# Shaping a nanobody against an HPt domain

The target is a histidine phosphotransfer (HPt) domain-containing protein from the Terrabacteria group of bacteria. The sequence used here may represent just one domain of it.

Target sequence: MDREQQVKLNFLEEAEAYYDRMESALLGGRQGDGDASNLDEVLRAAHSIKGGAAMMGFTPLSRVAHRLEDFLKILRARHGLAPLATDLETLLLQGVDSLRRVNQQHRLGRVVEESWLEREVYPPLRH

The site is mostly helical. One stretch runs from Glu16 to Leu27 and leads into a loop at Gly28 and Gly29, and another runs from Thr86 to Arg101, with Pro83, Glu120 and Pro124 at the margins. The binder is a 119-residue nanobody with three binding loops, CDR1, CDR2 and CDR3, numbered sequentially along the chain rather than by an antibody scheme.

Starting nanobody: QVQLVESGGGLVQAGGSLRLSCAASGSISSFFYMGWYRQAPGKQRELVATIISGGTIDYADSVKGRFTISRDNAKNTVYLQMNSLKPEDTAVYYCRHILKSGGKYTTYWGQGTQVTVSS

Predicted complex (target, then binder):
Amino acid sequence: MDREQQVKLNFLEEAEAYYDRMESALLGGRQGDGDASNLDEVLRAAHSIKGGAAMMGFTPLSRVAHRLEDFLKILRARHGLAPLATDLETLLLQGVDSLRRVNQQHRLGRVVEESWLEREVYPPLRH
Amino acid sequence: QVQLVESGGGLVQAGGSLRLSCAASGSISSFFYMGWYRQAPGKQRELVATIISGGTIDYADSVKGRFTISRDNAKNTVYLQMNSLKPEDTAVYYCRHILKSGGKYTTYWGQGTQVTVSS
């Protein structure tokens, strides 16, 4: 396995930690009083995945992250630091799950087809 | 379709211990999240402890080192062991489960159990 391929695989493994942090932030409620909200943490993680996936050539993963990031920006503009309603929390959890599913396809070396994304991933995110 | 039943609350003196249980009944095909929250009078509900399906455990800073969350998958039960209790821990404690089935997440809450810590 050459160095470039190993860097790509390492990215996909490290991305799982981002997904874990996103889930924890979404489910933790208002715990801290620092300068970051739960939505800000999720947004930063989505942004990092979008950029890293694009750099590594994981275009399907980058596109899903981009759609999640866009949704999060809208929610932040409307909700600020307020706690999330349960239905919004559920939609965002589905978005993180979509990232994991695409990430797993890339880890398995599978080609991620646009038809698969439209059938299995995008419907929750189109909301 | 799923009901959560909390137990183990009550009155205890400061420094004492209690063990809360949350048993899930009904159809549970896959667990995603189990957690304990608490709400003191006049305050917002706050997270106490969580377990996510991957095994990650997290605690609120105010309870770290004193509280331990655990689960028994065979009984679909989550526990909260509360040691070194303080009057500030007085609250109604709620358990929460989130199930993931067919790509859909569903949240369930218990009715709550009162914990009162006297000084």

All structures here are models, so every effect on binding is a prediction and not a measurement.

At the start, the binder's CDR1 rests Phe32 against the target's Glu23, Leu27 and Leu93, and Tyr33 against Leu27. Framework Leu47 covers the target's Gly28. In CDR3, Arg96 and Lys100 form salt bridges with the target's Glu89 and Asp97 respectively, Tyr105 lies along Leu93, Gln94 and Asp97, and Thr107 meets Thr86.

Each trial makes one or more swaps in the template, meaning the best design up to that point, and is compared with it.

## CDR2 and the helix around Ser24

Trial 1 changes isoleucine 52 to phenylalanine in CDR2, and computed binding goes up sharply. The isoleucine only grazes the target's Ser24, whereas the phenylalanine lies against Glu23 and Leu27. A longer, flat side chain probably reaches nonpolar surface that the branched one leaves uncovered, including the carbon stem of the glutamate. The design with Phe52 becomes the template.

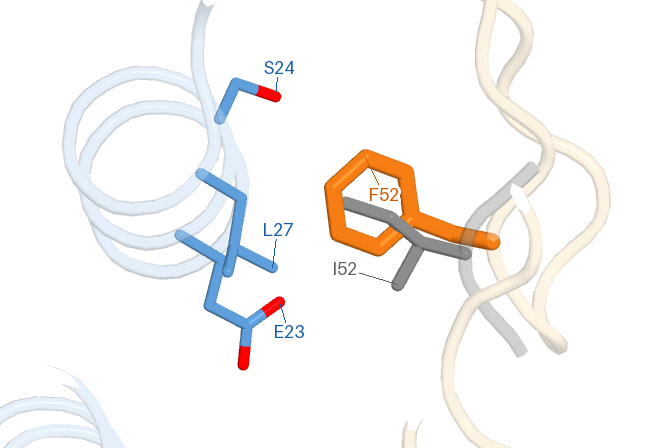
Isoleucine 52 to phenylalanine beside the target's Glu23, Ser24 and Leu27, with the old side chain in gray, the new one in orange and target residues in blue. Here and below, any dashes link polar atoms that lie close in one sampled model; a bond that most other predictions lack is treated as absent in the text.

Trial 2 changes aspartate 58 to asparagine, also in CDR2, and predicted affinity is essentially unchanged. The aspartate's hydrogen bond to the target's Ser24 gives way to a faint contact. Neither that bond nor the negative charge appears to matter much, and the template keeps Asp58.

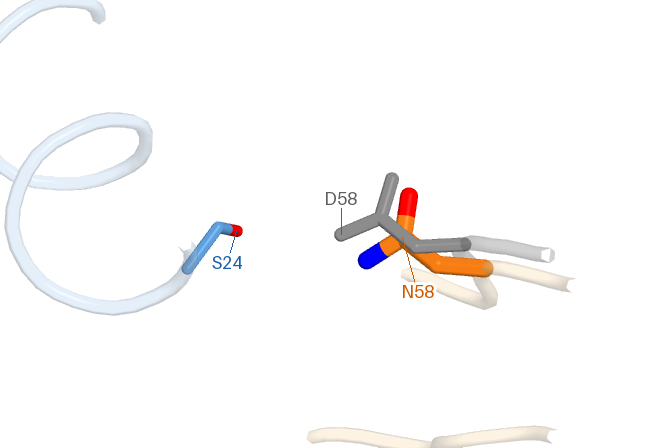
Aspartate 58 to asparagine, shown with the target's Ser24.

## CDR3 and the surface around Leu27 and Leu93

Trial 3 combines three CDR3 swaps: arginine 96 to threonine, glycine 103 to tyrosine and tyrosine 105 to aspartate. The variant ranks far worse, and modelling cannot place it reliably on the target. In the template, Arg96 pairs with the target's Glu89, the backbone of Gly103 hydrogen-bonds to Gln94, and Tyr105 covers Leu93, Gln94 and Asp97. Losing a salt bridge while replacing a ring with an acid near Asp97 could well be costly, but the swaps cannot be judged separately. None is kept.

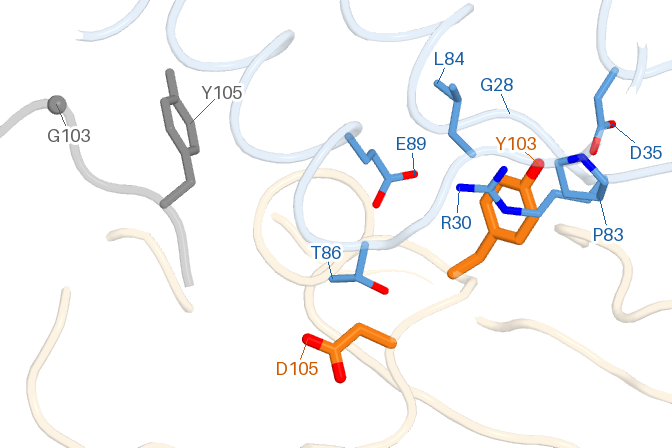
Tyrosine 105 to aspartate and glycine 103 to tyrosine, superimposed on the template's pose, with the target's Gly28, Arg30, Asp35, Pro83, Leu84, Thr86 and Glu89.

In trial 4, arginine 96 to tryptophan makes predicted binding much weaker. Again no dependable binding arrangement emerges. Tryptophan cannot replace the ion pair with the target's Glu89, and its rigid bulk may also fit poorly. Both variants that remove Arg96 fare badly, which suggests that this salt bridge helps anchor the nanobody. The arginine stays.

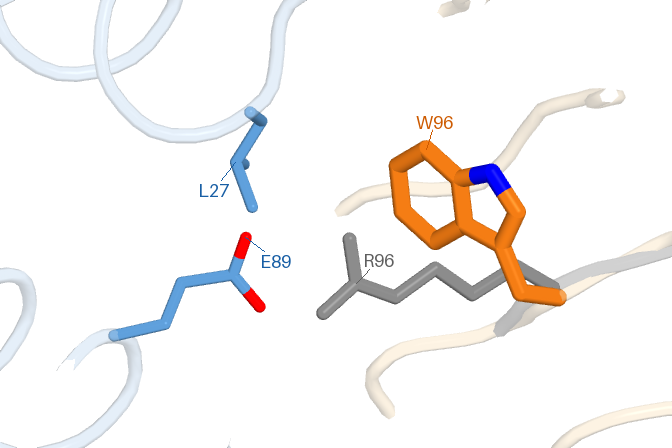
Arginine 96 to tryptophan, superimposed on the template's pose, with the target's Leu27 and Glu89.

Trial 5 changes phenylalanine 32 to histidine and tyrosine 33 to aspartate in CDR1, along with phenylalanine 52 to serine in CDR2. The result is a far poorer predicted binder, whose position on the target is uncertain. All three original rings touch the target's Leu27, and both phenylalanines also meet Glu23. More polar replacements probably dismantle this hydrophobic cluster, though the share of each swap is unknown. The variant is set aside.

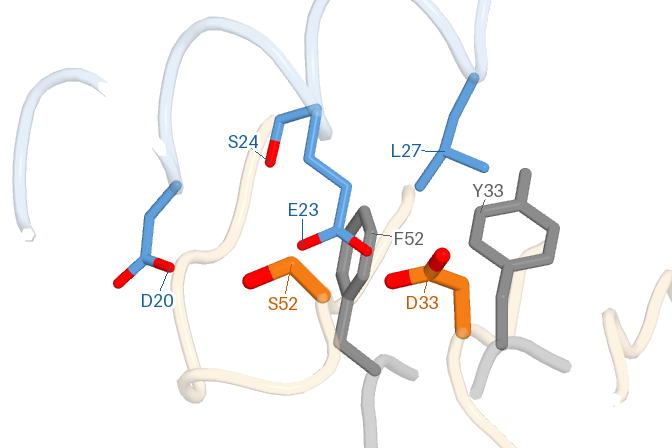
Phenylalanine 52 to serine and tyrosine 33 to aspartate, with the target's Asp20, Glu23, Ser24 and Leu27.

With phenylalanine 32 to leucine, trial 6 sees computed binding go down steeply. The nanobody settles differently, so that Leu32 lies against the target's Leu93, Gln94 and Asp97, away from Glu23 and Leu27. The binder's Thr56 and Thr107 gain hydrogen bonds to Asp20 and Thr90 respectively. However, its Tyr37 loses a hydrogen bond to the backbone of Leu27, its Ile98 leaves that same residue, and its Leu47 leaves Gly28. Hydrophobicity alone seems insufficient at position 32, where the ring may help hold the whole interface in register. Phe32 is retained.

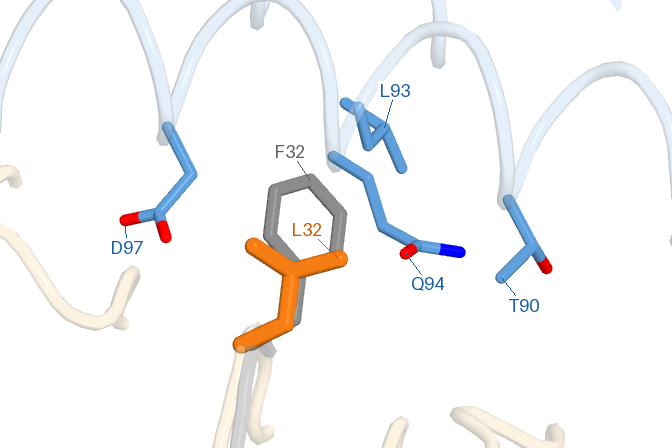
Phenylalanine 32 to leucine, with the old binder superimposed on the new pose and the target's Thr90, Leu93, Gln94 and Asp97 drawn.

Trial 7 changes phenylalanine 52 to leucine, and predicted affinity decreases greatly. The template's ring covers the target's Glu23 and Leu27, but the variant yields no trustworthy complex for comparison. Since isoleucine and leucine both fall well short of phenylalanine, the likely requirement is the reach and flat face of a ring. Phe52 remains.

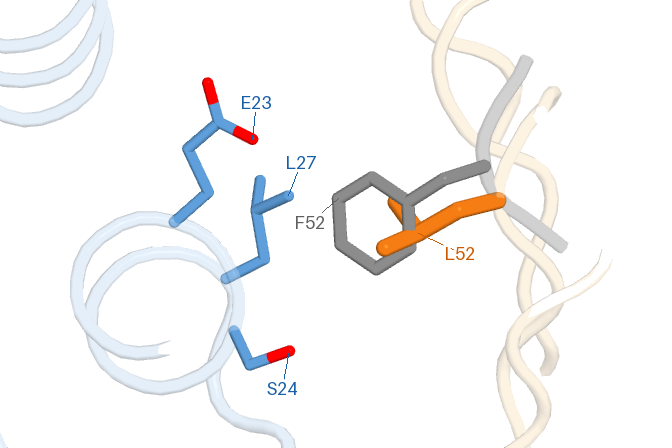
Phenylalanine 52 to leucine, with the target's Glu23, Ser24 and Leu27.

## The polar edges of the site

Trial 8 changes glycine 103 to histidine in CDR3, and the design ranks better. Glycine offers only its backbone hydrogen bond to the target's Gln94. Histidine preserves that bond, nestles against Gln94, Asp97, Ser98, Arg101 and Pro124, and adds hydrogen bonds to Asp97 and Ser98. A compact ring that can both donate and accept hydrogen bonds appears well suited to this polar patch. His103 joins the template.

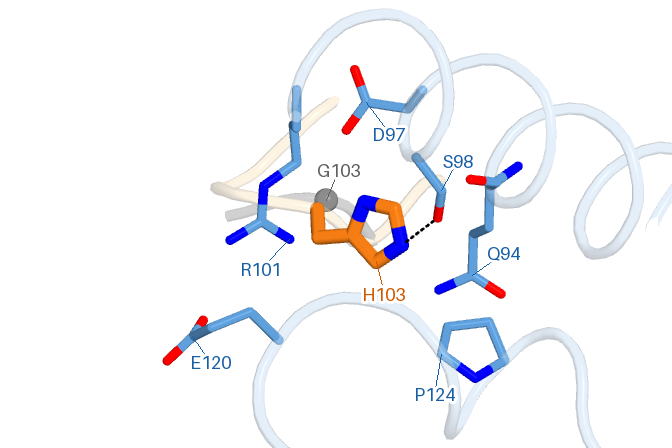
Glycine 103 to histidine among the target's Gln94, Asp97, Ser98, Arg101, Glu120 and Pro124.

Trial 9 brings together glycine 54 to lysine and aspartate 58 to histidine in CDR2 with threonine 107 to aspartate in CDR3. Predicted binding is stronger. Where Gly54 has no lasting contact, Lys54 forms a salt bridge with the target's Asp20, although it also approaches the positive Arg100. His58 hydrogen-bonds to Ser24, which Asp58 only brushes in this template.

The binder's Asp107 gives up the threonine's contact with the target's Thr86 and sits near Glu89, another negative charge. Meanwhile the binder's Tyr105 gains contact with Thr90, and its framework Trp109 with Thr86. The new attractions may outweigh the repulsions, but no single swap can take the credit. All three are carried forward.

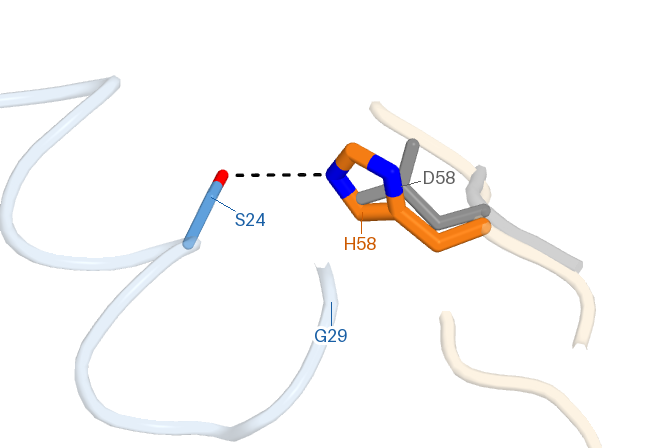
Aspartate 58 to histidine, with the target's Ser24 and Gly29.

In trial 10, histidine 58 to threonine leaves computed binding about level. The hydrogen bond to the target's Ser24 disappears, and the threonine makes only glancing contact with Gly28. As in trial 2, that bond seems dispensable. The template keeps His58.

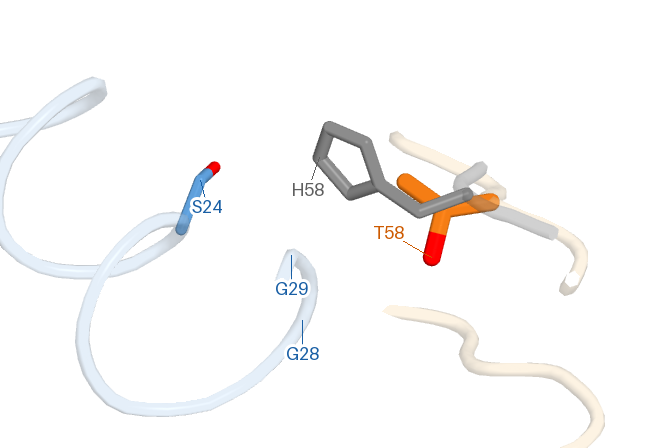
Histidine 58 to threonine, with the target's Ser24, Gly28 and Gly29.

Trial 11 changes threonine 56 to proline in CDR2, and the variant ranks about the same. Neither residue consistently touches the target. Elsewhere, the binder's Asp107 gains contact with the target's Thr90, and His58 loses its bond to Ser24. The loop apparently tolerates proline's restricted backbone without profiting from it, so Thr56 stays.

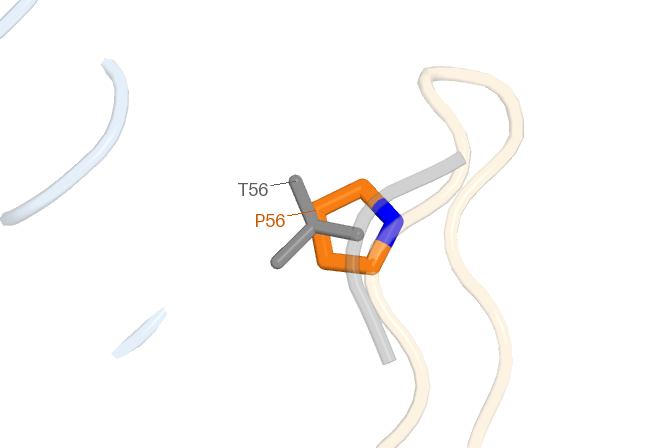
Threonine 56 to proline, with no target residue near enough to be drawn.

## The side chains of CDR1 and CDR3

Trial 12 changes phenylalanine 32 to asparagine, and predicted binding is far weaker. In the current template, the ring rests on the target's Glu23 and Leu93, while asparagine makes no persistent contact. A small polar amide probably leaves this surface uncovered. The swap is dropped.

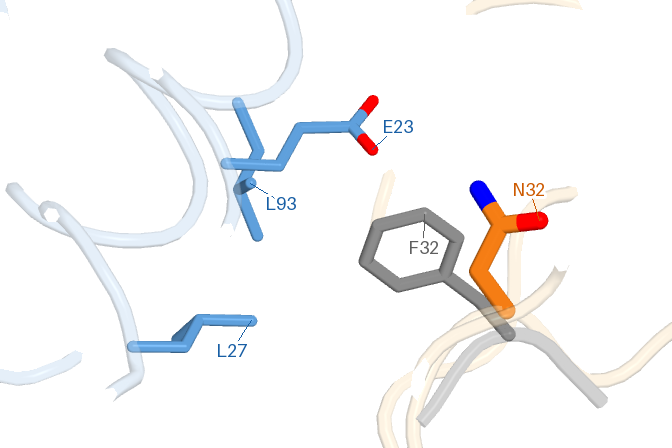
Phenylalanine 32 to asparagine, with the target's Glu23, Leu27 and Leu93.

Trial 13 pairs tyrosine 33 to phenylalanine in CDR1 with two CDR3 swaps, lysine 100 to threonine and glycine 102 to arginine. Predicted affinity decreases. Phe33 still lies against the target's Leu27, but Thr100 loses the salt bridge to Asp97. Arg102 finds no stable partner, where the glycine lightly touched Asp97.

The binder's His103 also loses its packing and backbone bond with the target's Gln94, and His58 its bond to Ser24, while Phe52 gains contact with Ser24. The lost ion pair and a disturbed CDR3 are plausible causes, though neither is tested alone. The template is unchanged.

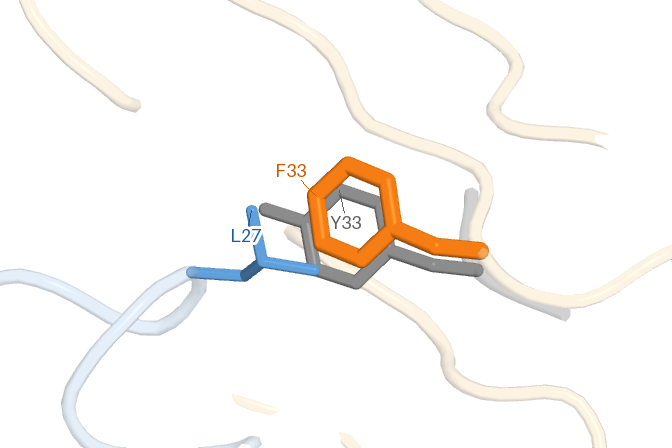
Tyrosine 33 to phenylalanine, with the target's Leu27.

Phenylalanine 32 to histidine, in trial 14, gives a poorer predicted binder. Histidine hydrogen-bonds to the target's Glu23 but loses the phenylalanine's packing against Glu23 and Leu93. The loss is smaller than with asparagine, perhaps because a flat ring and a new bond partly compensate. Phe32 stays in place.

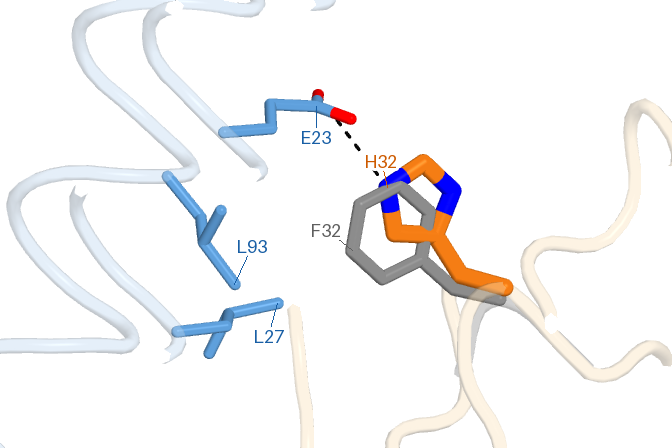
Phenylalanine 32 to histidine, with the target's Glu23, Leu27 and Leu93.

Trial 15 changes phenylalanine 32 to serine, and computed binding goes down by a wide margin. Serine appears too short to reach the target's Glu23 and Leu93. New contacts from the binder's Phe52 to Ser24 and from its Asp107 to Thr90 do not make up the difference, and the swap is discarded.

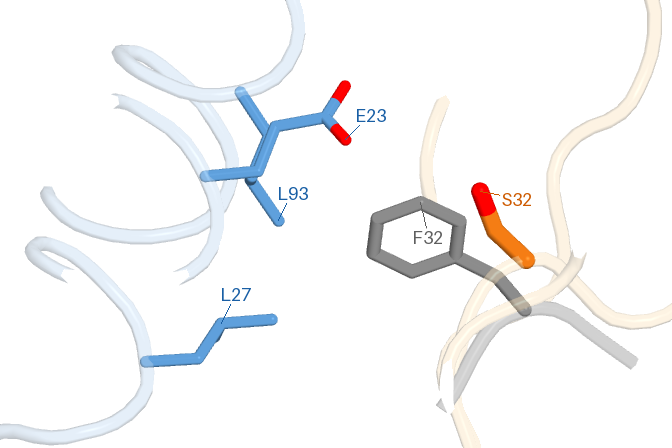
Phenylalanine 32 to serine, with the target's Glu23, Leu27 and Leu93.

Trial 16 changes tyrosine 105 to phenylalanine in CDR3, and predicted affinity holds roughly steady. Either ring lies along the target's Thr90, Leu93, Gln94 and Asp97, so the hydroxyl seems to add little. The binder's Asp107 gains contact with Thr90, while His103 loses a hydrogen bond to Arg101. The template keeps Tyr105.

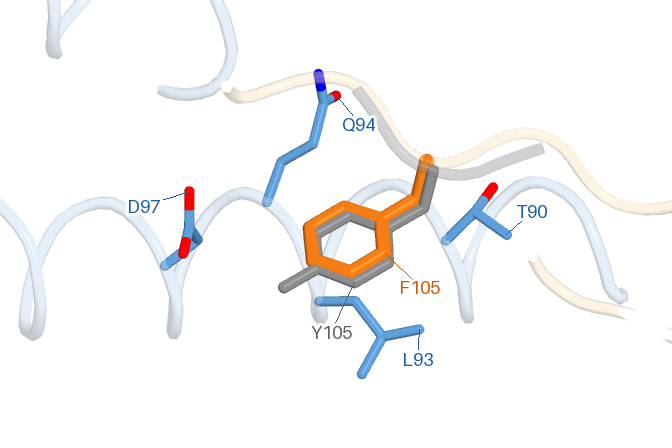
Tyrosine 105 to phenylalanine, with the target's Thr90, Leu93, Gln94 and Asp97.

## The assembled interface

The best design overall comes from trial 9 and differs from the start at Phe52, Lys54, His58, His103 and Asp107. It ranks far better than the starting nanobody, and its interface is predicted with confidence.

Final nanobody: QVQLVESGGGLVQAGGSLRLSCAASGSISSFFYMGWYRQAPGKQRELVATIFSKGTIHYADSVKGRFTISRDNAKNTVYLQMNSLKPEDTAVYYCRHILKSGHKYTDYWGQGTQVTVSS

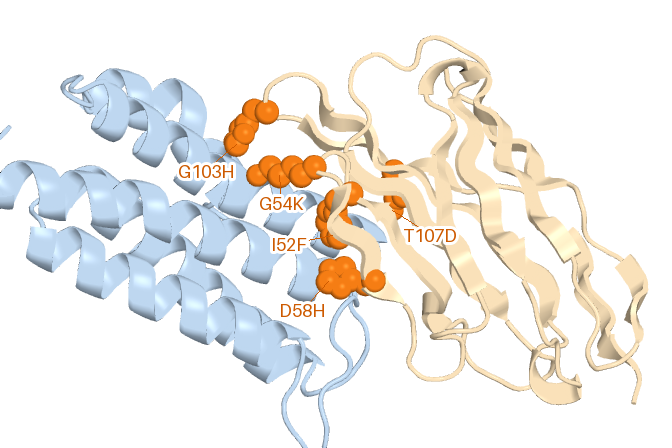
The whole final complex, with the target in pale blue, the binder in pale orange and the side chains that differ from the start as orange spheres.

## What this target wants from a binder

The predictions favor aromatic rings over the surface formed by the target's Glu23, Leu27 and Leu93. Phenylalanine is the best residue tried at binder positions 32 and 52, with Tyr33 and Ile98 alongside on Leu27. At position 105, tyrosine and phenylalanine serve about equally.

Around this core, the models favor positive side chains facing the target's acids. The evidence is strongest for Arg96 opposite Glu89, while Lys100 opposite Asp97 and Lys54 opposite Asp20 are tested only alongside other swaps. Histidine is preferred to glycine at position 103, where it adds both packing and hydrogen bonds around Asp97 and Ser98. Positions 56 and 58 look tolerant, and Asp107, close to the target's Glu89, has no demonstrated benefit of its own.

The predictions argue against aliphatic replacements for either core phenylalanine, polar residues at position 32 and giving up Arg96. In these models, a new hydrogen bond does not repay the loss of a well-seated ring.